# Editing a nanobody against a phage tail assembly chaperone

Our target is a phage tail assembly chaperone from Castellaniella, possibly just one domain of it.

Target sequence: MAIKLEPNPTFRATVTIQPPGDGKPFDIDCEFRHKTTEQRDEFAKSTKNDLDAVREILVGWKDDAVPYSDDVLATLIGNYPSAAVAFVGTYLRELMGARRGN

Starting nanobody, numbered sequentially along the chain: QVQLQESGGGLVQAGGSLRLSCAASGRTSGIKLVGWFRQAPGKEREFVAAIGWNVNYSNYADSVKGRFTISRDNAKNTVYLQMNSLKPEDTAVYYCAAYVSTSSGNVTFYWGQGTQVTVSS

In silico complex, binder last:
């Protein structure tokens, strides 16, 4: 098994969405785009609308009932005030967190 | 435009506690998420914790979960990081950052200048 000099292009993480009010949270099994330190710094410096910011980091998700698409993502972000924050927050935790033990 | 000012850093013995503050000023109505990050010498900046500004969201790095608590005070436009059971490994410059919606409807990040935390053994 060779040493990998480049990380996998994506990674998976669970994003928890809190519905408005006292609704029950739900989880989305997401696939996110890996970014190098330079690419991460460029992401943080760029300005773009909330949907485009999430699209830059989110590749998609696993859900048989509601398959990923750009239109579905836009609807989710529009209907759930916490969604964009949850995607961005989870991404930052996973990409910039200390490496976990297995 | 948003300005972030960290405070509360200092020197503390292992096992001790500190509370960091991140005071936001300027166009604070656009703030969506505030996070704490840290950078030790010779290491990359790493995520510590984040909290939603007007939404129910918080998350922690595994290395600090159970020891650190992020909170906010809406009246003071301030986010806090309560750091308990500090270890020498927590020594770093701590930065706050805000994910902010600008007046044009775009989003970007603003960063504070950082505050030094030093944990002696």
């Amino acid at each position: 098994m060779a040493i990998k000099l480049e990380p996998n292009p994506t990674f998976r993480a669970t994003v928890t969405i809190q519905p408005p009010g006292d609704g029950k949270p739900f989880d989305i099994d997401c696939e996110f785009r890996h970014k190098t330190t330079e690419q991460r710094d460029e992401f943080a410096k760029s300005t773009k609308n909330d949907l485009d910011a999430v699209r830059e980091i989110l590749v998609g998700w696993k859900d048989d009932a509601v398959p990923y698409s750009d239109d579905v993502l836009a609807t989710l972000i529009g209907n759930y005030p916490s969604a964009a924050v949850a995607f961005v927050g989870t991404y930052l935790r996973e990409l910039m967190g200390a490496r976990r033990g297995n | 435009q948003v300005q972030l000012q960290e405070s509360g850093g200092g020197l503390v013995q292992a096992g001790g506690s500190l509370r960091l503050s991140c005071a936001a000023s300027g166009r604070t109505s656009g703030i969506k998420l505030v996070g704490w990050f840290r950078q030790a010498p010779g290491k990359e900046r790493e995520f510590v914790a984040a909290i939603g500004w007007n939404v129910n969201y918080s998350n922690y790095a595994d290395s600090v979960k159970g020891r650190f608590t992020i909170s906010r005070d809406n009246a003071k436009n301030t986010v806090y990081l309560q750091m308990n059971s500090l270890k020498p490994e927590d020594t770093a410059v701590y930065y706050c950052a805000a994910y902010v919606s600008t007046s044009s409807g775009n989003v970007t990040f603003y960063w504070g200048q950082g505050t030094q935390v030093t944990v002696s053994s």

Every structure and every verdict here comes from computation, with no affinity measured.

## 1. K32Q

For this binder, K32Q is predicted to hinder binding. Lys32, in CDR1, forms a salt bridge with the target's Asp50. Glutamine has no charge to offer and only grazes Asp50 and the target's Val85. The binder's Tyr99 also loses its hydrogen bond to Asp50, and its Arg45 leaves the target's Met96. We keep the starting design as the current lead.

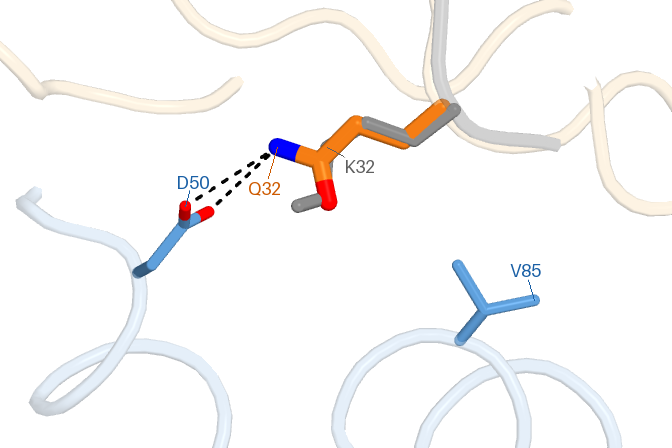
K32Q beside the target's Asp50 and Val85, with the old side chain gray, the new one orange and target residues blue. Here and below, any dashes link polar atoms that lie close in one sampled model; the text follows the consensus of the predictions, so the two can differ.

## 2. K32M

With K32M, predicted affinity holds about level. The salt bridge and the binder's Tyr99 hydrogen bond disappear again, but methionine settles against the target's Val85. We can infer that a nonpolar contact makes up for the lost charge pair in a way glutamine cannot. With no gain, Lys32 stays.

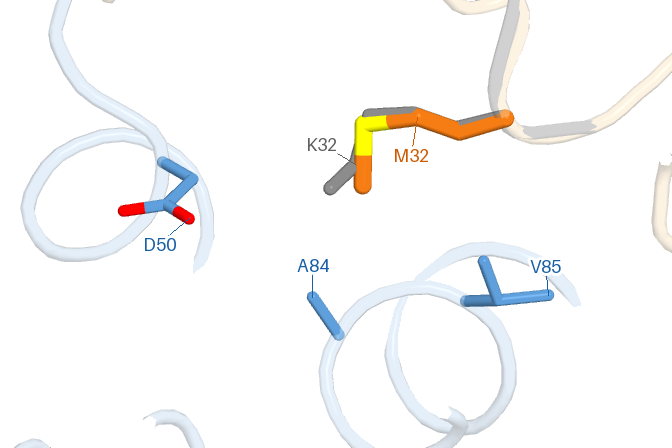
K32M with the target's Asp50, Ala84 and Val85.

## 3. G105P/V107L/F109L

The predicted affinity of G105P/V107L/F109L trails that of the current lead. These edits all sit in CDR3, and the whole pose shifts. Val107 pairs its backbone with the target's Lys48, whereas Leu107 lands on the target's Tyr91 and Leu92. Phe109 covers the target's Phe43, Ala44 and Leu92, but leucine keeps only Leu92. Pro105 touches little, and the framework's Glu44 loses its salt bridge to the target's Arg40. We drop the mutant.

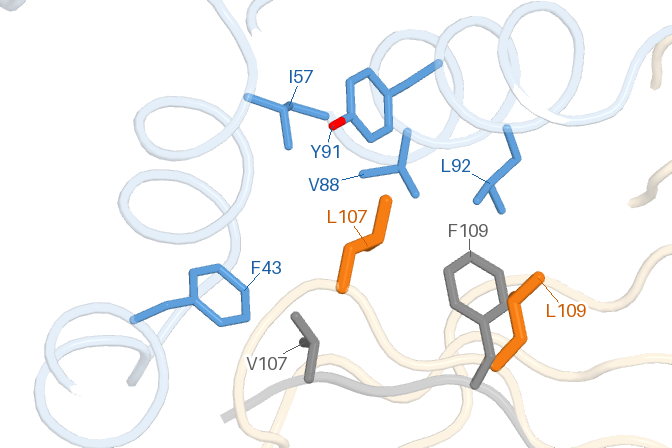
V107L and F109L near the target's Phe43, Val88, Tyr91 and Leu92, with the old binder overlaid on the new pose.

## 4. L33N/N56Y

In the L33N/N56Y mutant, predicted recognition of the target is far poorer. No reliable pose emerges, so we have only the old contacts to reason from. Leu33 in CDR1 rests on the target's Val85, while Asn56 in CDR2 merely brushes its Gln18. Losing the nonpolar leucine is a plausible cause, though the bulky tyrosine could contribute. Neither edit is kept.

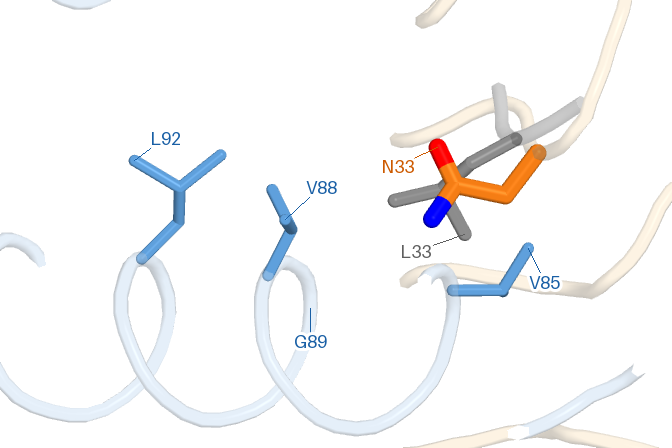
L33N facing the target's Val85, Val88, Gly89 and Leu92.

## 5. V107I/T108V/F109Y

For V107I/T108V/F109Y, the prediction is a large setback. In CDR3, Ile107 loses the backbone pairing with the target's Lys48. Val108 lacks threonine's hydroxyl, and the hydrogen bond to the backbone of the target's Ala44 goes. Tyr109 still meets the target's Ala44 and Leu92 but leaves Phe43. The loop seems to loosen along its length, and we discard the set.

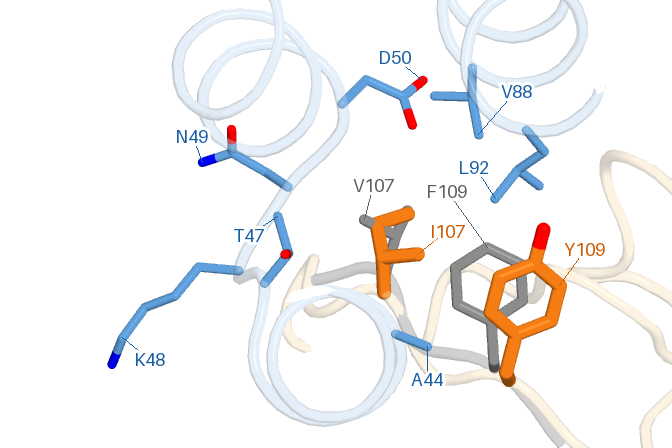
V107I and F109Y near the target's Ala44, Lys48, Asp50 and Leu92.

## 6. Y99N

Modelled engagement of the target by Y99N persists essentially unchanged. Tyr99, in CDR3, hydrogen-bonds to the target's Asp50 and leans on its Val88, while the shorter asparagine hardly reaches Val88. Elsewhere, the binder's Thr108 gains a hydrogen bond to the target's Lys45 backbone, and its Asn106 slips off the target's Lys48. Tyrosine apparently adds little here, but asparagine is no better, so Tyr99 stays.

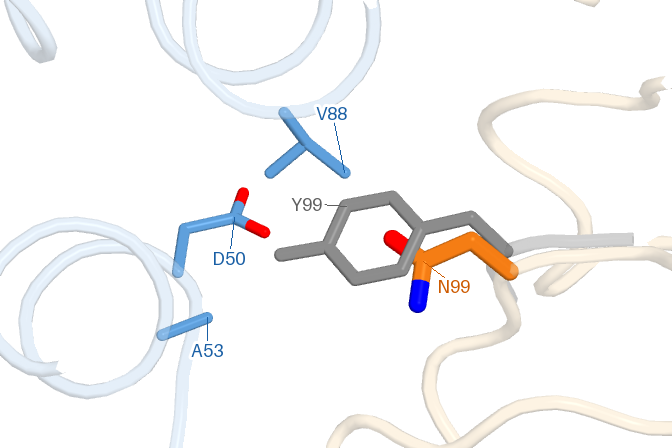
Y99N with the target's Asp50, Ala53 and Val88.

## 7. Y99W/G105D/N106D

For this binder, Y99W/G105D/N106D is predicted to help binding. Tryptophan gives up the hydrogen bond to the target's Asp50 and spreads over its Ala53, Ala84, Val85 and Val88, a nonpolar patch well suited to a broad ring. The binder's Leu33 now reaches Val88 too. Further along CDR3, Asp105 gains a backbone hydrogen bond with the target's Thr47, while Asp106 makes lighter contact than asparagine did. This mutant alone cannot tell us which edit matters, and all three enter the current lead.

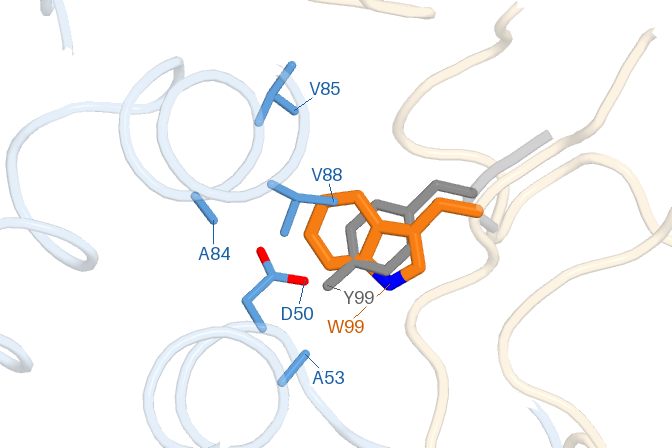
Y99W with the target's Asp50, Ala53, Ala84, Val85 and Val88.

## 8. L33E

With L33E, predicted affinity decreases sharply, and no credible pose remains. Here we have position 33 in isolation. Leucine lies against the target's Val85 and Val88, and burying a carboxylate there would probably strip away its water with nothing offered in return. We keep Leu33.

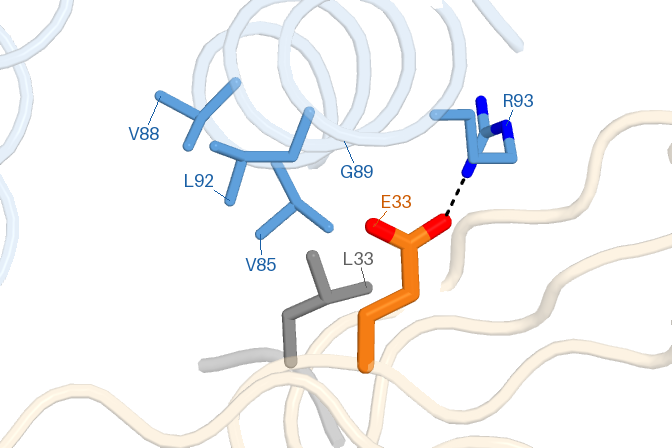
L33E facing the target's Val85, Val88, Gly89, Leu92 and Arg93.

## 9. K32G/S103P/F109H

The predicted affinity of K32G/S103P/F109H falls far below that of the current lead. The complex is too uncertain to show new contacts. Glycine removes the side chain that pairs with the target's Asp50, proline constrains CDR3 where serine only skims the target's Thr47, and histidine replaces phenylalanine with a more polar ring at the target's Phe43, Ala44 and Leu92. Any of these could matter, and none goes forward.

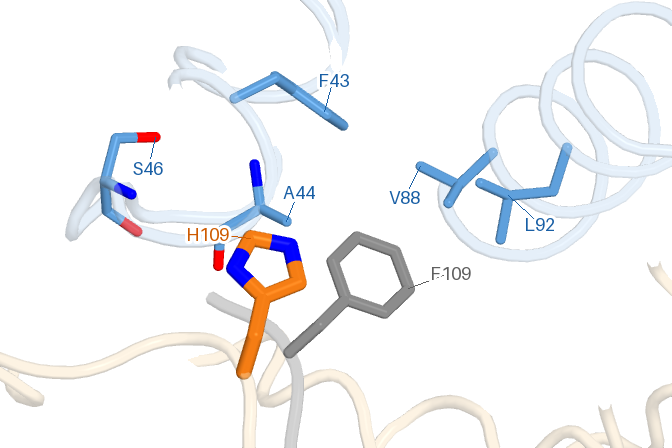
F109H near the target's Phe43, Ala44, Val88 and Leu92.

## 10. N56D/T108V/F109Y

In the N56D/T108V/F109Y mutant, modelled recognition is much poorer. Position 56 is peripheral with either residue. By now, however, the binder's Thr108 hydrogen-bonds to the target backbone at Phe43, Ala44 and Ser46, and valine loses all of that. Tyr109 leaves the target's Leu92, and the binder's Lys65 comes close to the like-charged target Arg93. T108V and F109Y again appear together, so we cannot separate their effects. We drop the mutant.

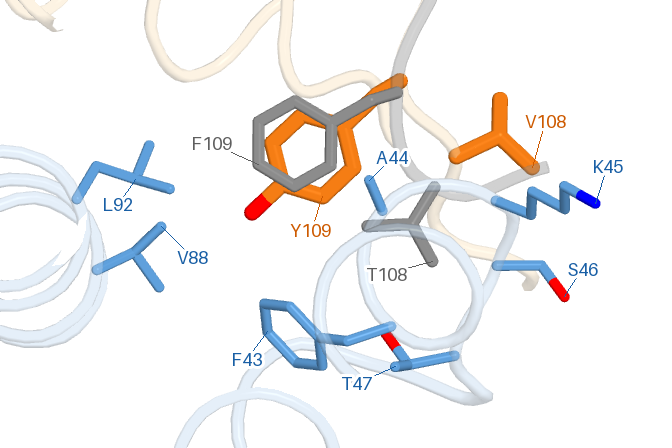
F109Y and T108V near the target's Phe43, Ala44, Ser46 and Leu92.

## 11. K32L/S101R

For K32L/S101R, the prediction is an improvement. Leu32 gives up the salt bridge to the target's Asp50 and only just meets its Val85. But Arg101, in CDR3, takes over that salt bridge, replacing serine's hydrogen bonds to the target's Lys48 and Asp50. The binder's Trp99 and Val107 also close in on Asp50, though Trp99 and Leu33 each lose some valine contact. The charge may simply be better placed on CDR3. We carry both edits forward.

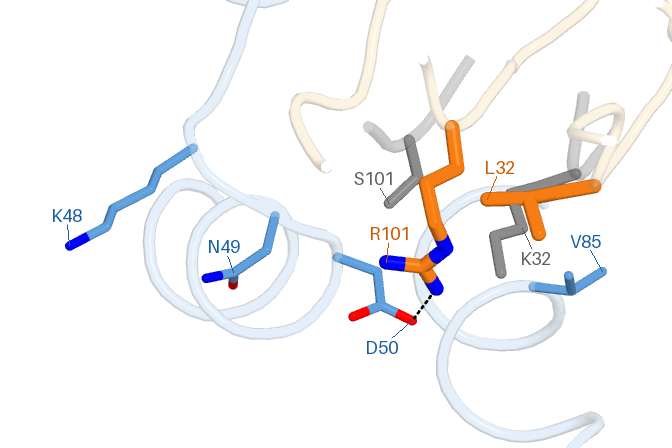
S101R and K32L with the target's Lys48, Asn49, Asp50 and Val85.

## 12. V107T

Predicted engagement of the target by V107T intensifies. Threonine has roughly valine's shape and keeps the contacts with the target's Asn49 and Asp50. Its backbone pairing moves from the target's Thr47 to Lys48, and its hydroxyl can now bond to the Lys48 backbone as well. The neighbouring Asp106 and Thr108 gain contacts with this same target loop. A small, branched, polar residue seems to suit the exposed backbone, and Thr107 joins the current lead.

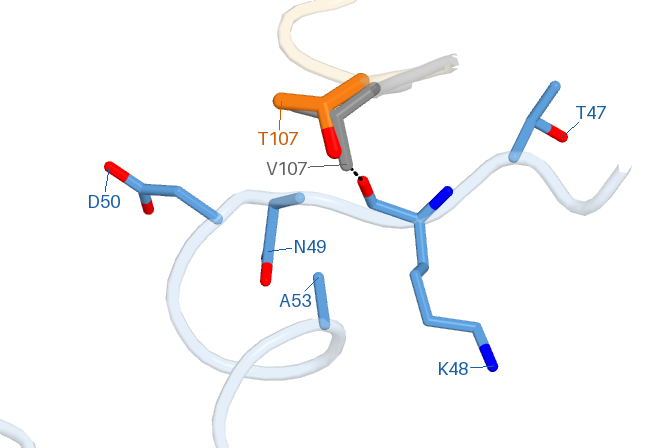
V107T with the target's Thr47, Lys48, Asn49, Asp50 and Ala53.

## 13. Y57L/N59Q

For this binder, Y57L/N59Q is predicted to hinder binding severely. In CDR2, Tyr57 lies along the target helix at Val85, Ala86 and Gly89 and hydrogen-bonds to the backbone of Gly89 and Thr90. Leucine keeps only the Val85 and Ala86 contacts. Gln59 still touches the target's Arg93, but its hydrogen bond moves from there to Thr90. The loop probably loses its anchoring on the helix, and we keep neither edit.

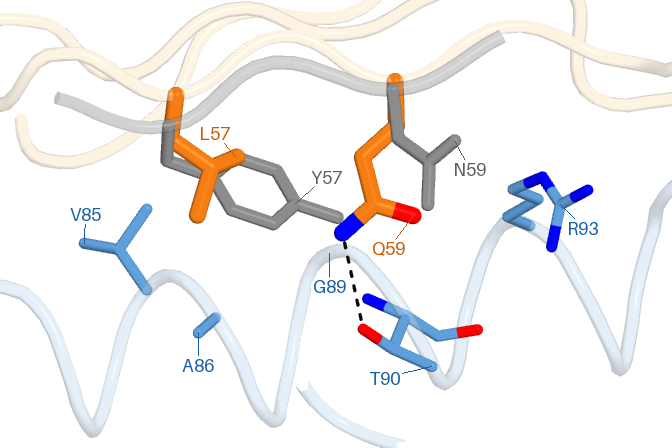
Y57L and N59Q along the target's Val85, Ala86, Gly89, Thr90 and Arg93.

## 14. W99Y

With W99Y, predicted affinity decreases steeply. Trp99 spans the target's Asp50, Ala84 and Val88, while tyrosine holds only Val88. The binder's Thr108 also loses its hydrogen bond to the target's Ala44. This reversal isolates the tryptophan and shows that the current lead depends on it. Since tyrosine and asparagine were about equal earlier, the benefit probably comes from tryptophan's greater breadth. Trp99 stays.

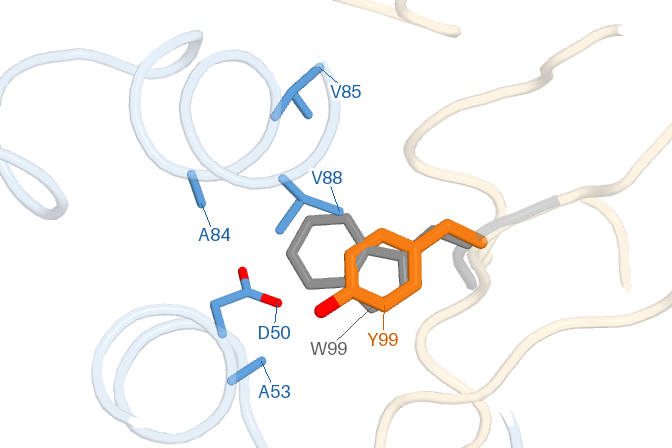
W99Y with the target's Asp50, Ala53, Ala84, Val85 and Val88.

## 15. L33N/G52Q/D105N

The predicted affinity of L33N/G52Q/D105N lags far behind that of the current lead, with no trustworthy pose. Leu33 again gives way to a polar residue opposite the target's Val85 and Val88. Gly52 in CDR2 sits close to Val85, where glutamine may not fit, and Asp105 has only slight contact with the target's Asn49. The result agrees with a need for leucine at 33, without isolating it. We discard all three.

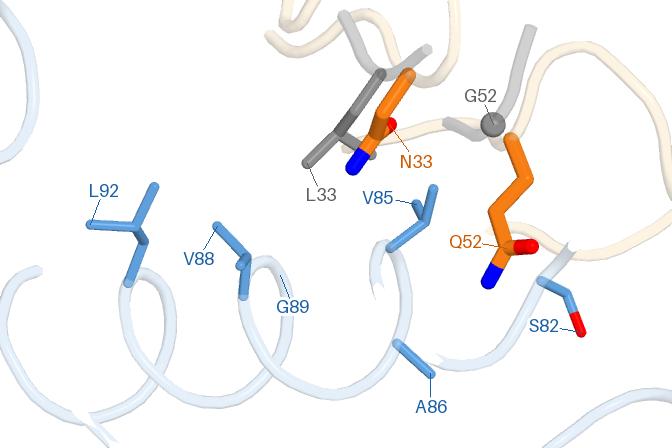
L33N and G52Q near the target's Ser82, Val85, Val88 and Gly89.

## 16. L33Y/V55N/D106L

In the L33Y/V55N/D106L mutant, predicted recognition is far poorer. Again the pose is unresolved. Tyrosine may be too large for Leu33's place on the target's valines. Asparagine puts a polar group where Val55, in CDR2, nestles against the target's Pro81, Ser82 and Val85. Leucine replaces Asp106 beside the target's Thr47 and Lys48. We cannot apportion the loss, and the current lead stands.

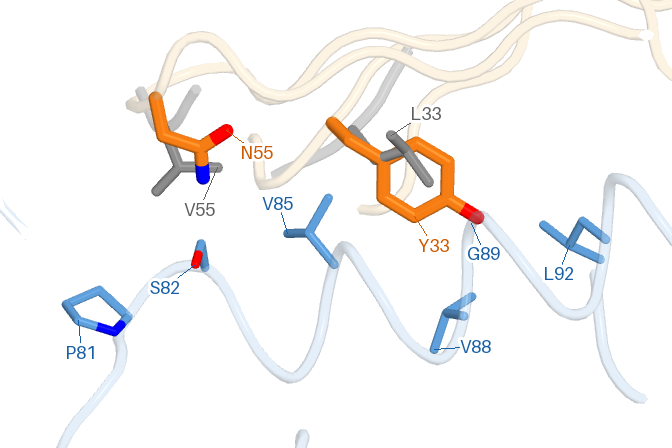
L33Y and V55N near the target's Pro81, Ser82, Val85 and Val88.

## 17. D106S/F109S

For D106S/F109S, the prediction is a major setback. Ser106 only skirts the target loop that aspartate rested on. Ser109 loses phenylalanine's contact with the target's Leu92, along with its backbone pairing and close fit at Ala44. Between them, Thr107 leaves the target's Asp50 and Thr108 loses its hydrogen bonds. These CDR3 residues seem to support one another, and we drop both edits.

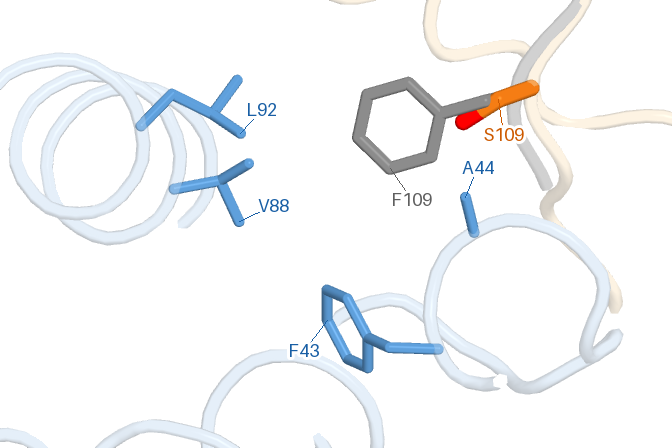
F109S with the target's Phe43, Ala44, Val88 and Leu92.

## 18. N59Q/D105G

Modelled engagement of the target by N59Q/D105G wanes. The contacts at the edited sites do not explain it: Gln59 bonds to the target's Arg93 as asparagine does, and position 105 stays marginal. The binder's Lys65 does approach Arg93, which might add repulsion. Neither edit is kept.

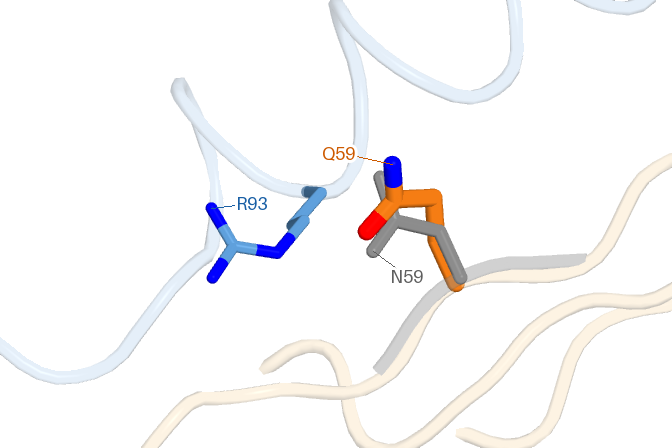
N59Q beside the target's Arg93.

## 19. Y57W/T107S

For this binder, Y57W/T107S is predicted to hinder binding. Trp57 covers the same stretch of target helix as tyrosine but loses the hydrogen bonds to its backbone. Ser107 keeps its bonds to the target's Lys48 but, lacking threonine's methyl group, loses the close fit against Asn49 and Asp50. The binder's Asp105 gains a backbone pairing with Asn49, while its Lys65 again nears the target's Arg93. Each edit seems to preserve only half of the original residue's role, and we keep neither.

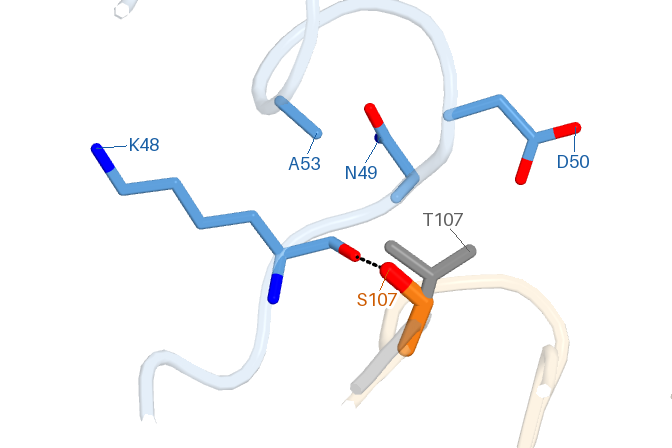
T107S with the target's Lys48, Asn49, Asp50 and Ala53.

## What this target wants

Our best design is mutant 12, which carries K32L/Y99W/S101R/G105D/N106D/V107T. It is predicted to bind far better than the starting nanobody, with a confidently modelled interface.

Final sequence: QVQLQESGGGLVQAGGSLRLSCAASGRTSGILLVGWFRQAPGKEREFVAAIGWNVNYSNYADSVKGRFTISRDNAKNTVYLQMNSLKPEDTAVYYCAAWVRTSSDDTTFYWGQGTQVTVSS

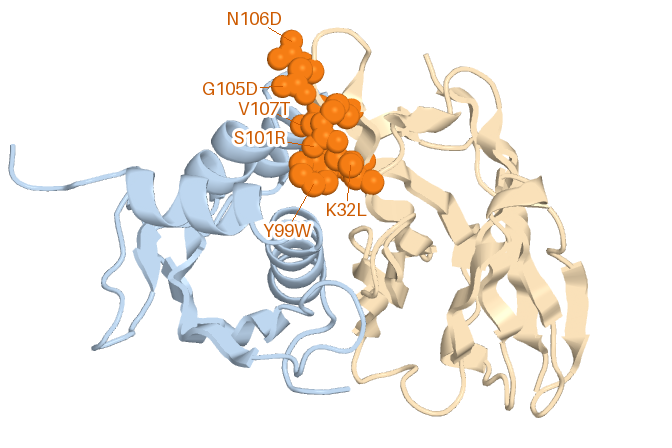
The final complex, with the target pale blue, the binder pale orange and the side chains that differ from the start as orange spheres.

The predictions favor nonpolar cover for the target helix around Val85 and Val88. Leucine at binder position 33 and tryptophan at 99 have the most direct support. Val55 and Tyr57 extend that cover, with the tyrosine also bonding to the helix backbone.

At the target's stretch from Ala44 to Asp50, they favor a closely fitted CDR3: threonines at 107 and 108 for backbone hydrogen bonds, Phe109 reaching across to the target's Leu92, and a positive partner for Asp50, here Arg101. Of these, only position 107 is tested alone.

The rest of the modelled interface lies on the binder's Phe37, Arg45 and Phe47 around the target's Met96, its Glu44 at the target's Arg40, and its Asn59, Tyr60 and Asp62 at the target's Arg93. Apart from Asn59, these are never edited, so their preferences remain untested.

The predictions argue against a negative charge at 33, and every other replacement there also fares badly, albeit alongside other edits. They likewise discourage shrinking Trp99, and disfavor mutants that remove the hydroxyl at 57 or 108 or replace Phe109. Overall, they favor snug nonpolar side chains on the target's helices and small hydrogen-bonding ones along its exposed loop.